# Side-chain changes in a nanobody directed at a YbgC/FadM family thioesterase

The target is a YbgC/FadM family acyl-CoA thioesterase from Eubacteriales.

Target sequence: MSNELSEKDFKEAISHNILTGESIKPYIRQAMYYETDQMAIIHHSNYIRWFEESRIDFLEQIGLGYDTLEAKGILIPVLGVTCEYKSSVKFNEKVLILPKIIIFNGIKLTIQYKVLDADSLSLKASGESGHCFVNKDFKPINMKKNYREVYDTLYSWVN

Starting nanobody, numbered sequentially along the chain rather than by an antibody scheme: EVQLVESGGGLVQPGGSLRLSCAASGRTSSVVVKGWYRQAPGKGRELVAGIRGPVGNTGYADSVKGRFTISRDNAKNTLYLQMNSLRPEDTAVYYCAFAEFFIPFSDSRLYDYWGQGTLVTVSS

Structure prediction before any mutation:
């Protein structure tokens, strides 16, 4: 049932995404009724979940989905998240979430996010998440030495 | 704030070559995607080429693959478009555009900064 990637399939997925980087699609989602608060706007905590959705979607598109990385023994815990709110989002509005990798050195990964109204492109929120790379024993791993193909792919997307 | 100024446009014969330059100034260190667009009379803007990231991954419109090459000089904050084997249908105003976040090269709505354009005319 699960799609476990072979080493060949993994290399092919990474190569294809690098060669077709123009095909990266922005993450778009609809704001849900259960995400609203008493003021009838999206509760501020849900933006952090939206950052995660965007991060997972982006990594999947470049061949480094969380399930793929975890099958290789790579875990990516969150070290911290910040979010700044510029204007509210309401139920049924659509948002477009853009990521940007600003730090990747094999030990730390820092991603910035911009949440836009999908129609007007006005800025709704911005934020940042910090991550590190650990094995299944929660010990740091040397990505550059022991996971070179993953390292090279992530590095190719660093600002 | 980033400001973009294109140069290098002009009149050229079919089969000829031109090199466009896009000089960038301001806070260019935050930019991750750079592209060239063109707009022919009566038509919308269309992607010509894009480049992103530190390794310089590129993409091209099908109509220019093999003839046009996008490149950059980060030390000079300049983006280039080498245009070879020019055809009358390449006649357009050419624009450079920069974005601060990862976007598809072809989604012009998501670029943050645009130049004012430089005209390329291929006579025939």
């Amino acid at each position: 049932m699960s799609n476990e990637l072979s080493e060949k399939d993994f290399k092919e997925a990474i190569s294809h995404n690098i060669l077709t980087g123009e095909s990266i699609k922005p993450y778009i989602r609809q704001a849900m009724y259960y995400e609203t608060d008493q003021m009838a706007i999206i509760h501020h905590s849900n933006y952090i979940r939206w950052f995660e959705e965007s991060r997972i979607d982006f990594l999947e598109q470049i061949g480094l989905g969380y399930d793929t990385l975890e099958a290789k023994g790579i875990l990516i815990p969150v070290l911290g998240v910040t979010c700044e709110y510029k204007s509210s989002v309401k139920f049924n509005e659509k948002v477009l979430i853009l990521p940007k990798i600003i730090i990747f050195n094999g030990i730390k990964l820092t991603i910035q996010y911009k949440v836009l109204d999908a129609d007007s492109l006005s800025l709704k929120a911005s934020g940042e998440s910090g991550h590190c790379f650990v094995n299944k024993d929660f010990k740091p791993i040397n990505m550059k030495k022991n996971y070179r193909e993953v390292y090279d792919t992530l590095y190719s997307w660093v600002n | 704030e980033v400001q973009l100024v294109e140069s290098g446009g002009g009149l050229v014969q079919p089969g000829g070559s031109l090199r466009l330059s896009c000089a960038a100034s301001g806070r260019t260190s935050s930019v991750v995607v750079k592209g060239w667009y063109r707009q022919a009379p009566g038509k919308g803007r269309e992607l010509v080429a894009g480049i992103r990231g530190p390794v310089g991954n590129t993409g091209y419109a099908d109509s220019v693959k093999g003839r046009f090459t996008i490149s950059r000089d980060n030390a000079k904050n300049t983006l280039y478009l080498q245009m070879n084997s020019l055809r009358p249908e390449d006649t357009a105003v050419y624009y450079c555009a920069f974005a601060e976040f990862f976007i598809p090269f072809s989604d012009s709505r998501l670029y943050d900064y645009w130049g004012q354009g430089t005209l390329v005319t291929v006579s025939s």

All structures and binding effects described here are computed predictions, not experimental measurements.

## Val32Trp + Arg52Trp + Arg109Phe

The first variant, Val32Trp + Arg52Trp + Arg109Phe, is expected to hurt binding severely relative to the starting design, which serves as the first reference. In that reference, nanobody Val32 in CDR1 lies against target Lys100 and Asn159, Arg52 in CDR2 against target Trp157, and Arg109 in CDR3 against target Leu121. With three aromatic replacements, no reliable binding position emerges. Crowding or the loss of two positive charges could be responsible, but the changes cannot be judged separately.

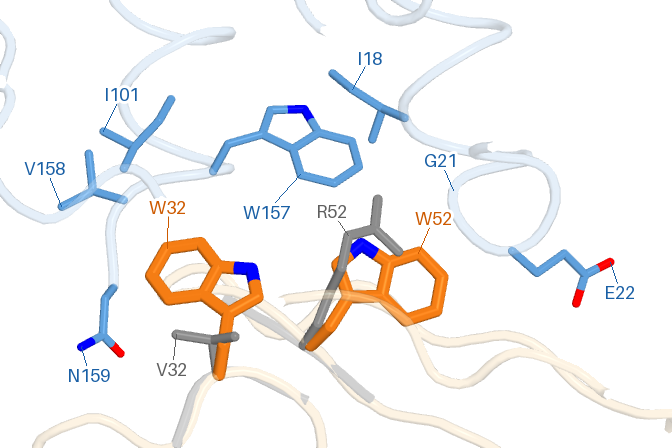
Val32Trp and Arg52Trp, laid onto the reference pose near target Trp157, Val158 and Asn159, with old side chains in gray, new ones in orange and target residues in blue. Only one of the repeated predictions is pictured each time, with dashes for its possible hydrogen bonds; only those that persist from model to model count as bonds in the text.

## Phe102His

Phe102His, in CDR3, is expected to help. The original phenylalanine touches target Phe58, Pro99, Lys100, Ile101 and Trp157, and its backbone hydrogen-bonds to that of Pro99. Histidine keeps this bond and the contacts with Phe58 and Trp157, gives up the remaining packing, and adds a hydrogen bond to the Trp157 backbone. The site therefore seems to suit a ring that can both sit among aromatic residues and satisfy a polar group. This variant becomes the reference.

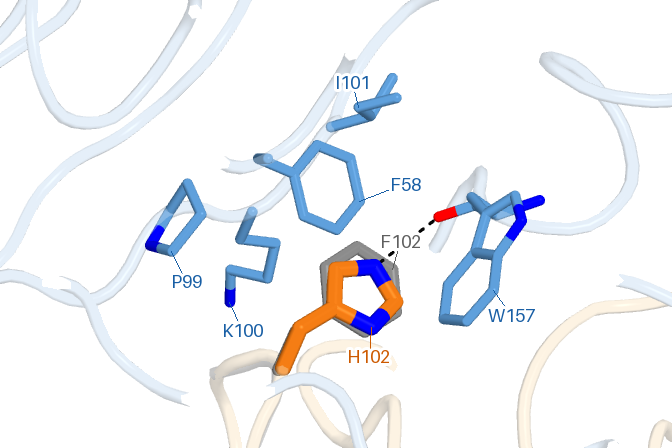
Phe102His with target Phe58, Pro99, Lys100, Ile101 and Trp157.

## Ser29Leu + Gly53Ala + Phe105Asn

Together, Ser29Leu + Gly53Ala + Phe105Asn are expected to hurt. In CDR1, Leu29 preserves the serine's backbone hydrogen bond to target Asn159, while in CDR2, Ala53 remains as peripheral as the glycine. In CDR3, Phe105 has a backbone hydrogen bond to target Ser23, whereas Asn105 bonds to the backbone of target Gly21.

Elsewhere, nanobody His102 gains contact with target Lys100, but nanobody Pro54 and Ile103 lose their respective contacts with target Ser156 and Leu98. The loops may be settling less favorably, though no single change can be blamed, and none is kept.

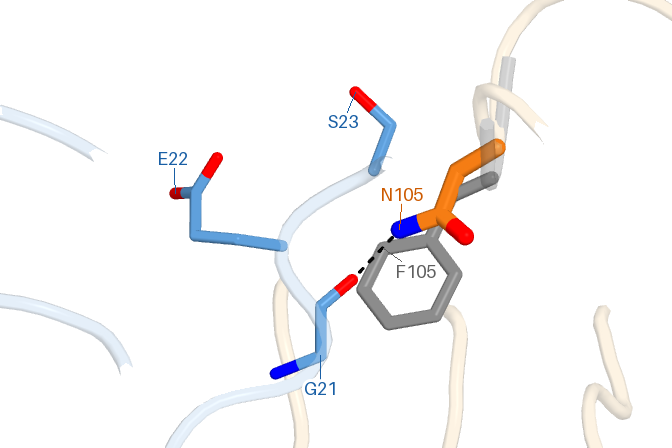
Phe105Asn beside target Gly21, Glu22 and Ser23.

## His102Trp

A large loss of binding is expected from His102Trp. The reference histidine fits against target Phe58 and Trp157 and hydrogen-bonds to the latter's backbone, but with tryptophan the nanobody cannot be placed with confidence. Tryptophan is also aromatic and can also donate a hydrogen bond, so its larger double ring is the likely obstacle. His102 stays.

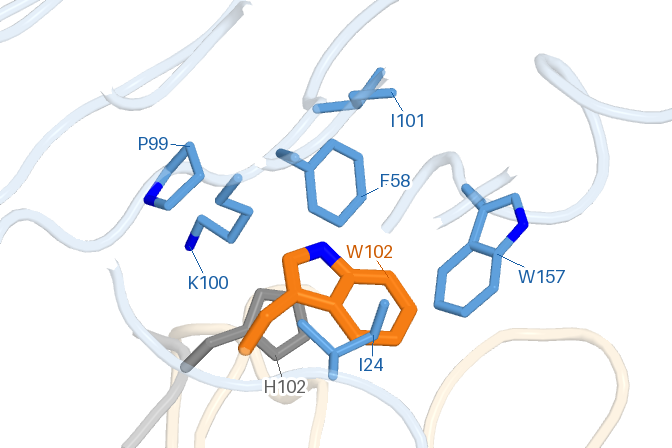
His102Trp among target Ile24, Phe58, Pro99 and Trp157.

## Ser106Gln

Ser106Gln is expected to make little difference. The CDR3 serine only grazes target Ser23, and glutamine finds no consistent partner. A longer polar side chain probably just extends into solvent here, and the reference is unchanged.

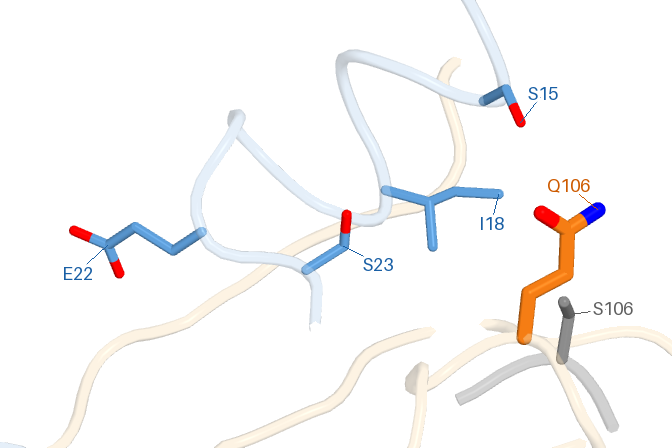
Ser106Gln near target Ser15, Ile18, Glu22 and Ser23.

## Phe101Lys

Phe101Lys is expected to hurt greatly. In the reference, this CDR3 ring lies across two target strands, touching Leu98, Pro99 and Lys100 on one and Gln112, Tyr113 and Lys114 on the other. The lysine variant yields no dependable complex. A flexible chain probably cannot replace the broad nonpolar face of the ring, and it would bring positive charge close to two target lysines. Phe101 is retained.

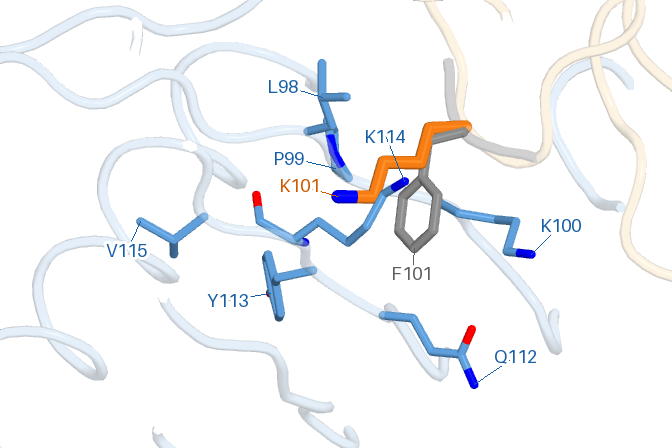
Phe101Lys, superimposed on the reference pose, with target Leu98, Pro99, Lys100 and Gln112 to Val115.

## Asn57Arg

The CDR2 change Asn57Arg is expected to help. Asparagine makes only marginal contact with target Ile18 and Ser156. Arginine hydrogen-bonds to both the side chain and the backbone of Ser156 and rests against Trp157, in the target's C-terminal helix. Its length and multiple hydrogen-bond donors plausibly let it engage a surface that asparagine hardly reaches. The reference now carries Arg57 and His102.

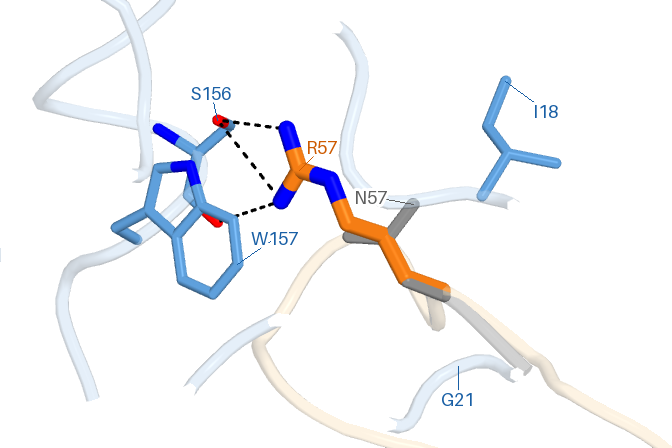
Asn57Arg with target Ile18, Gly21, Ser156 and Trp157.

## Ser30Gly + Ile103Val + Asp112Gly

Ser30Gly + Ile103Val + Asp112Gly is expected to hurt substantially, and its binding position is uncertain. In the reference, the backbone of CDR1 Ser30 hydrogen-bonds to target Lys100. In CDR3, Ile103 touches target Leu98 and Asp112 forms a salt bridge with target Lys114. The variant removes that acidic group, shortens a hydrophobic side chain and adds two flexible glycines. Any of these could contribute, and all three changes are discarded.

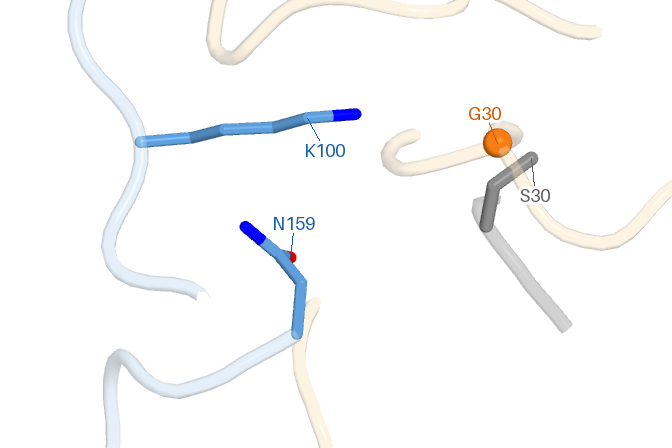
Ser30Gly near target Lys100 and Asn159.

## Leu110Val

Although chemically conservative, Leu110Val is expected to hurt severely. Leu110, in CDR3, meets Leu121 in a target loop, and the valine variant has no well-defined placement. Being shorter and branched nearer the backbone, valine may fail to reach this partner or may distort CDR3. The one contact does not fully explain so large an effect. Leucine is kept.

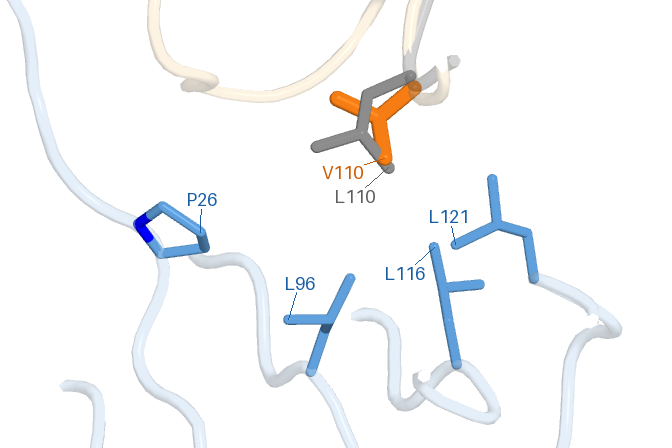
Leu110Val with target Pro26, Leu96, Leu116 and Leu121.

## Ser30Asp

No appreciable effect is expected from Ser30Asp. Both nanobody residues hydrogen-bond to target Lys100 through their backbone, and the aspartate forms no salt bridge despite the nearby positive charge. An interaction made by the backbone can survive a side-chain exchange, which probably explains the tolerance. The reference retains serine.

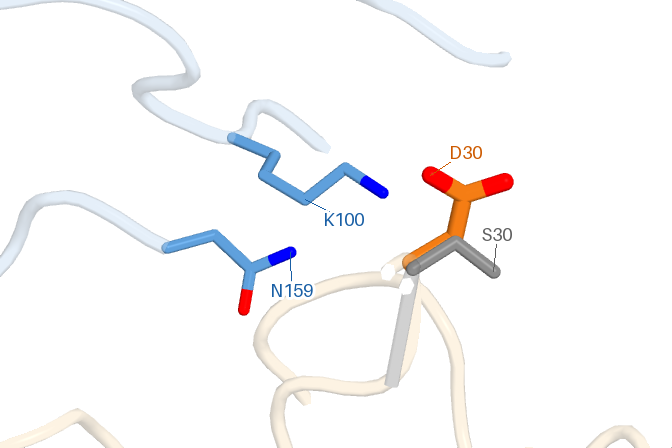
Ser30Asp beside target Lys100 and Asn159.

## Ser30Tyr

Ser30Tyr is expected to hurt. The backbone hydrogen bond to target Lys100 again persists, but the ring adds no contact, and nanobody Phe105 loses its contact with target Gly21. The bulkier residue may shift the nanobody slightly, although the local contacts offer no clear explanation. The change is not adopted.

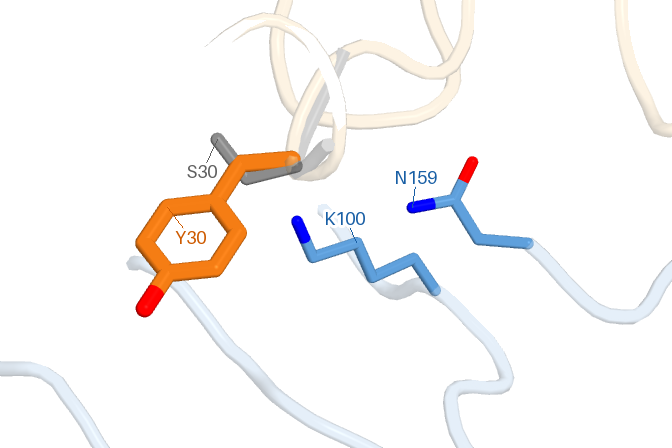
Ser30Tyr beside target Lys100 and Asn159.

## Arg57Asp + Gly59Thr + Phe101Leu

A steep decline in binding is expected for Arg57Asp + Gly59Thr + Phe101Leu, for which no trustworthy complex is obtained. The variant reverses the charge of nanobody Arg57, the partner of target Ser156 and Trp157. It also adds a side chain at CDR2 Gly59, which skims target Thr20 and Gly21, and removes the Phe101 ring from the target strands. Because these occur together, the result does not show whether leucine alone could serve at position 101. The reference stands.

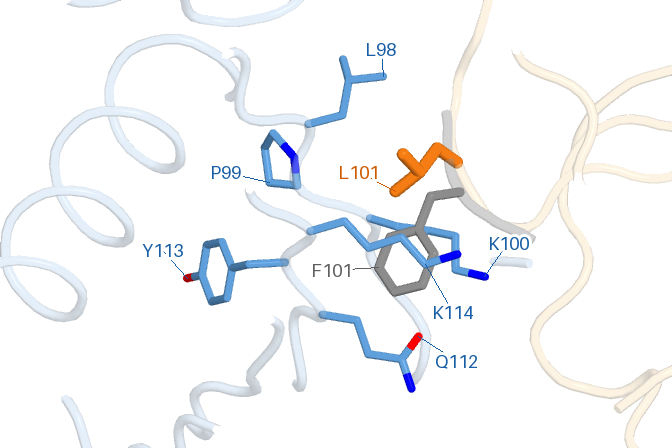
Phe101Leu with target Leu98 to Lys100 and Gln112 to Lys114.

## Val32His + Phe101Asp + Ser106Lys

Val32His + Phe101Asp + Ser106Lys is likewise expected to hurt badly, leaving the binding arrangement unresolved. In the current reference, nanobody Val32 touches target Lys100 and Asn159, Phe101 covers the two strands, and Ser106 hydrogen-bonds to target Glu22. Aspartate at 101 and lysine at 106 might seem to complement nearby target charges, but any such benefit is insufficient. Loss of the Phe101 ring is a plausible cause, though it is not isolated here. None of the changes is carried forward.

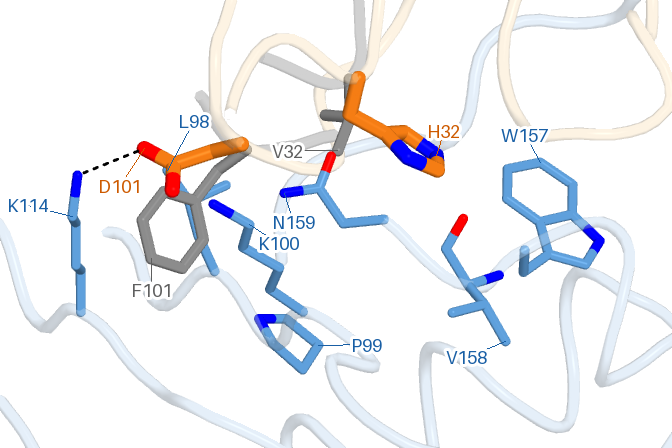
Phe101Asp and Val32His near target Leu98, Lys100, Lys114 and Asn159.

## Ser30Asp + Pro54Arg + Val55Gly

The combination Ser30Asp + Pro54Arg + Val55Gly is expected to help. Nanobody Asp30 preserves the backbone bond to target Lys100. In CDR2, Pro54 of the reference simply rests against target Ser156 and Val158, and Val55 against Ser156. Arg54 instead contacts target Tyr155 and Val158, hydrogen-bonds to Tyr155 and the Asn159 backbone, and pairs its own backbone with those of Ser156 and Val158. Gly55 adds another backbone bond to Ser156. In CDR3, His102 regains its backbone bond to target Pro99, and Phe105 picks up contact with target Glu22.

Since Ser30Asp alone is neutral, the CDR2 pair is the likelier source of the gain. Proline lacks a backbone NH and restricts loop shape, so replacing it may let CDR2 pair with the target's C-terminal segment. All three changes enter the reference.

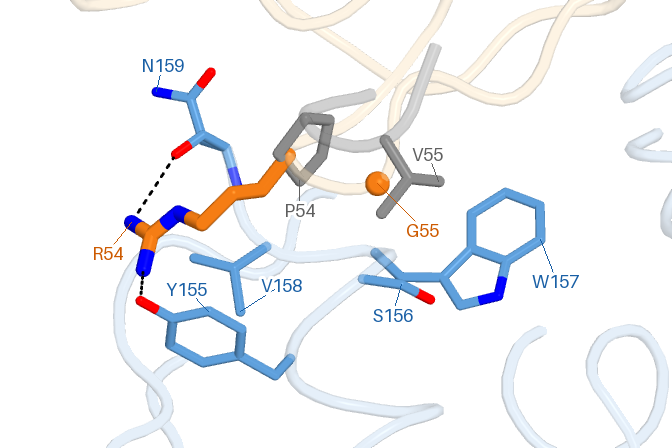
Pro54Arg and Val55Gly along target Tyr155 to Asn159.

## Val31Ile + Ser106Leu + Asp112Pro

Val31Ile + Ser106Leu + Asp112Pro is expected to hurt considerably, and no convincing placement is found. In the reference, CDR1 Val31 and CDR3 Ser106 only brush target Asn159 and Glu22, respectively, whereas Asp112 forms the salt bridge with target Lys114. Proline removes that charge and constrains the CDR3 backbone, making it a reasonable but unproven suspect. The variant is set aside.

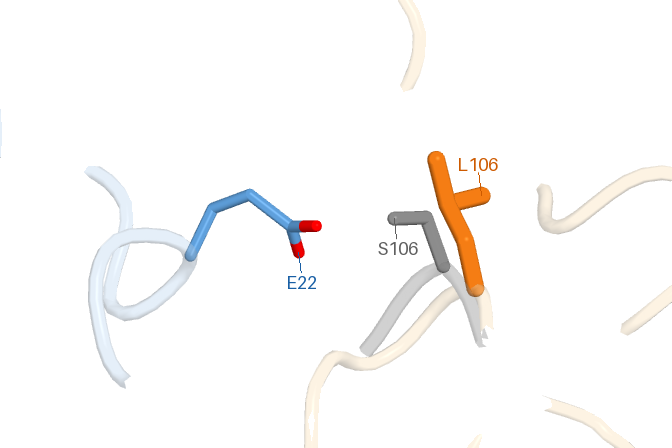
Ser106Leu, overlaid on the reference pose, near target Glu22.

## Arg54Ala

Arg54Ala is expected to leave binding essentially unchanged. Alanine loses the hydrogen bonds to target Tyr155 and Asn159 and the packing against Val158. It still touches Tyr155 and keeps the backbone pairing with Ser156 and Val158. This suggests that the backbone at nanobody position 54 matters more than the arginine side chain. With no gain, Arg54 remains.

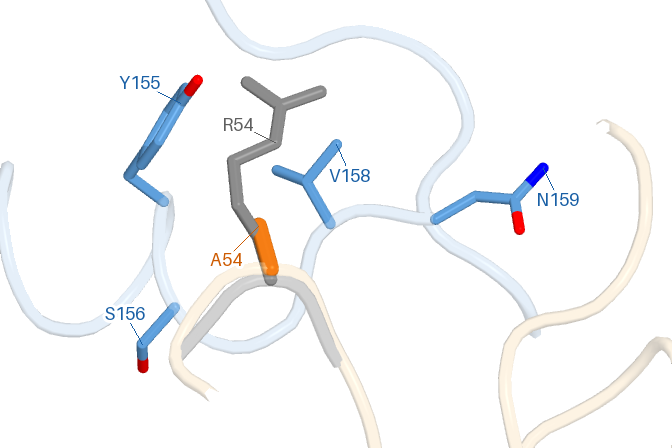
Arg54Ala with target Tyr155, Ser156, Val158 and Asn159.

## Gly55Tyr

Gly55Tyr is expected neither to help nor to hurt noticeably. The glycine's backbone bond to target Ser156 gives way to tyrosine packing against target Glu7, Phe10, Lys11, Tyr155 and Ser156, while nanobody Ser29 loses its bond to target Asn159. The gains and losses may offset each other, so a broader contact surface need not be an improvement. Gly55 is kept.

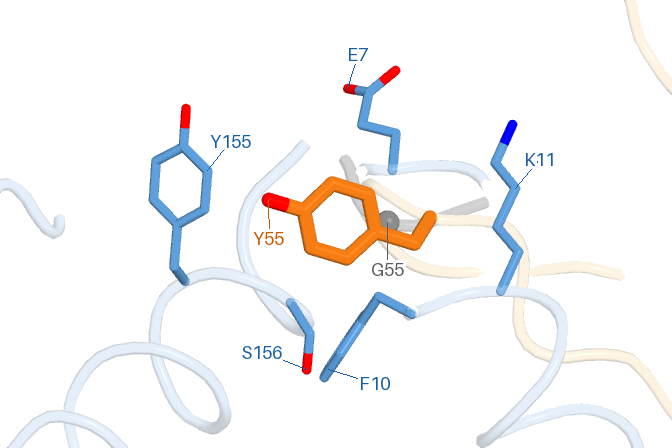
Gly55Tyr among target Glu7, Phe10, Lys11, Tyr155 and Ser156.

## His102Val

His102Val is expected to hurt. Valine keeps the backbone bond to target Pro99 and the contact with Phe58, and also touches Ile24 and Pro99. However, it loses both the packing and the hydrogen bond that histidine makes with target Trp157. Taken with the phenylalanine and tryptophan results, this points to a preference for a compact, polar ring. His102 is retained.

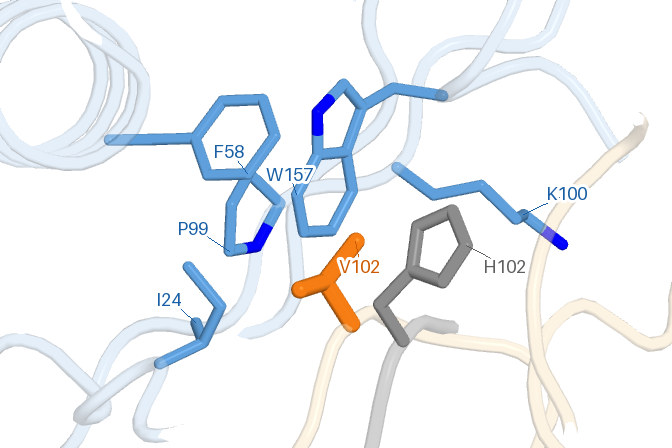
His102Val with target Ile24, Phe58, Pro99, Lys100 and Trp157.

## The resulting design and the target's preferences

The best design carries Ser30Asp + Pro54Arg + Val55Gly + Asn57Arg + Phe102His. Its interface is modelled with confidence, and it is predicted to bind far better than the starting nanobody.

Final sequence: EVQLVESGGGLVQPGGSLRLSCAASGRTSDVVVKGWYRQAPGKGRELVAGIRGRGGRTGYADSVKGRFTISRDNAKNTLYLQMNSLRPEDTAVYYCAFAEFHIPFSDSRLYDYWGQGTLVTVSS

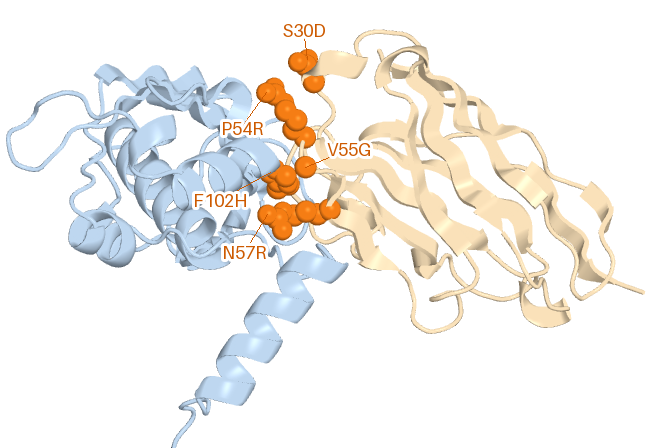
The final complex, with the target in pale blue, the nanobody in pale orange and side chains that differ from the start as orange spheres.

The predictions favor a binder whose CDR3 holds the target strands while CDR2 follows the target's C-terminal segment. In CDR3, they favor phenylalanine at 101 across target Leu98 to Lys100 and Gln112 to Lys114, histidine at 102 against target Phe58 and Trp157, and leucine at 110 against target Leu121. An acidic residue at 112, facing target Lys114, also seems worth preserving, although that evidence comes only from combined changes.

In CDR2, they favor arginine at 57 to reach target Ser156 and Trp157, and a residue at 54 whose backbone can pair with target Ser156 and Val158, for which arginine and alanine serve about equally. There is further latitude in the nanobody at 55 (glycine or tyrosine), 106 (serine or glutamine) and 30 (serine or aspartate). The predictions argue against lysine at 101, tryptophan or valine at 102, valine at 110, tyrosine at 30, and placing aromatic residues at 32, 52 and 109 together.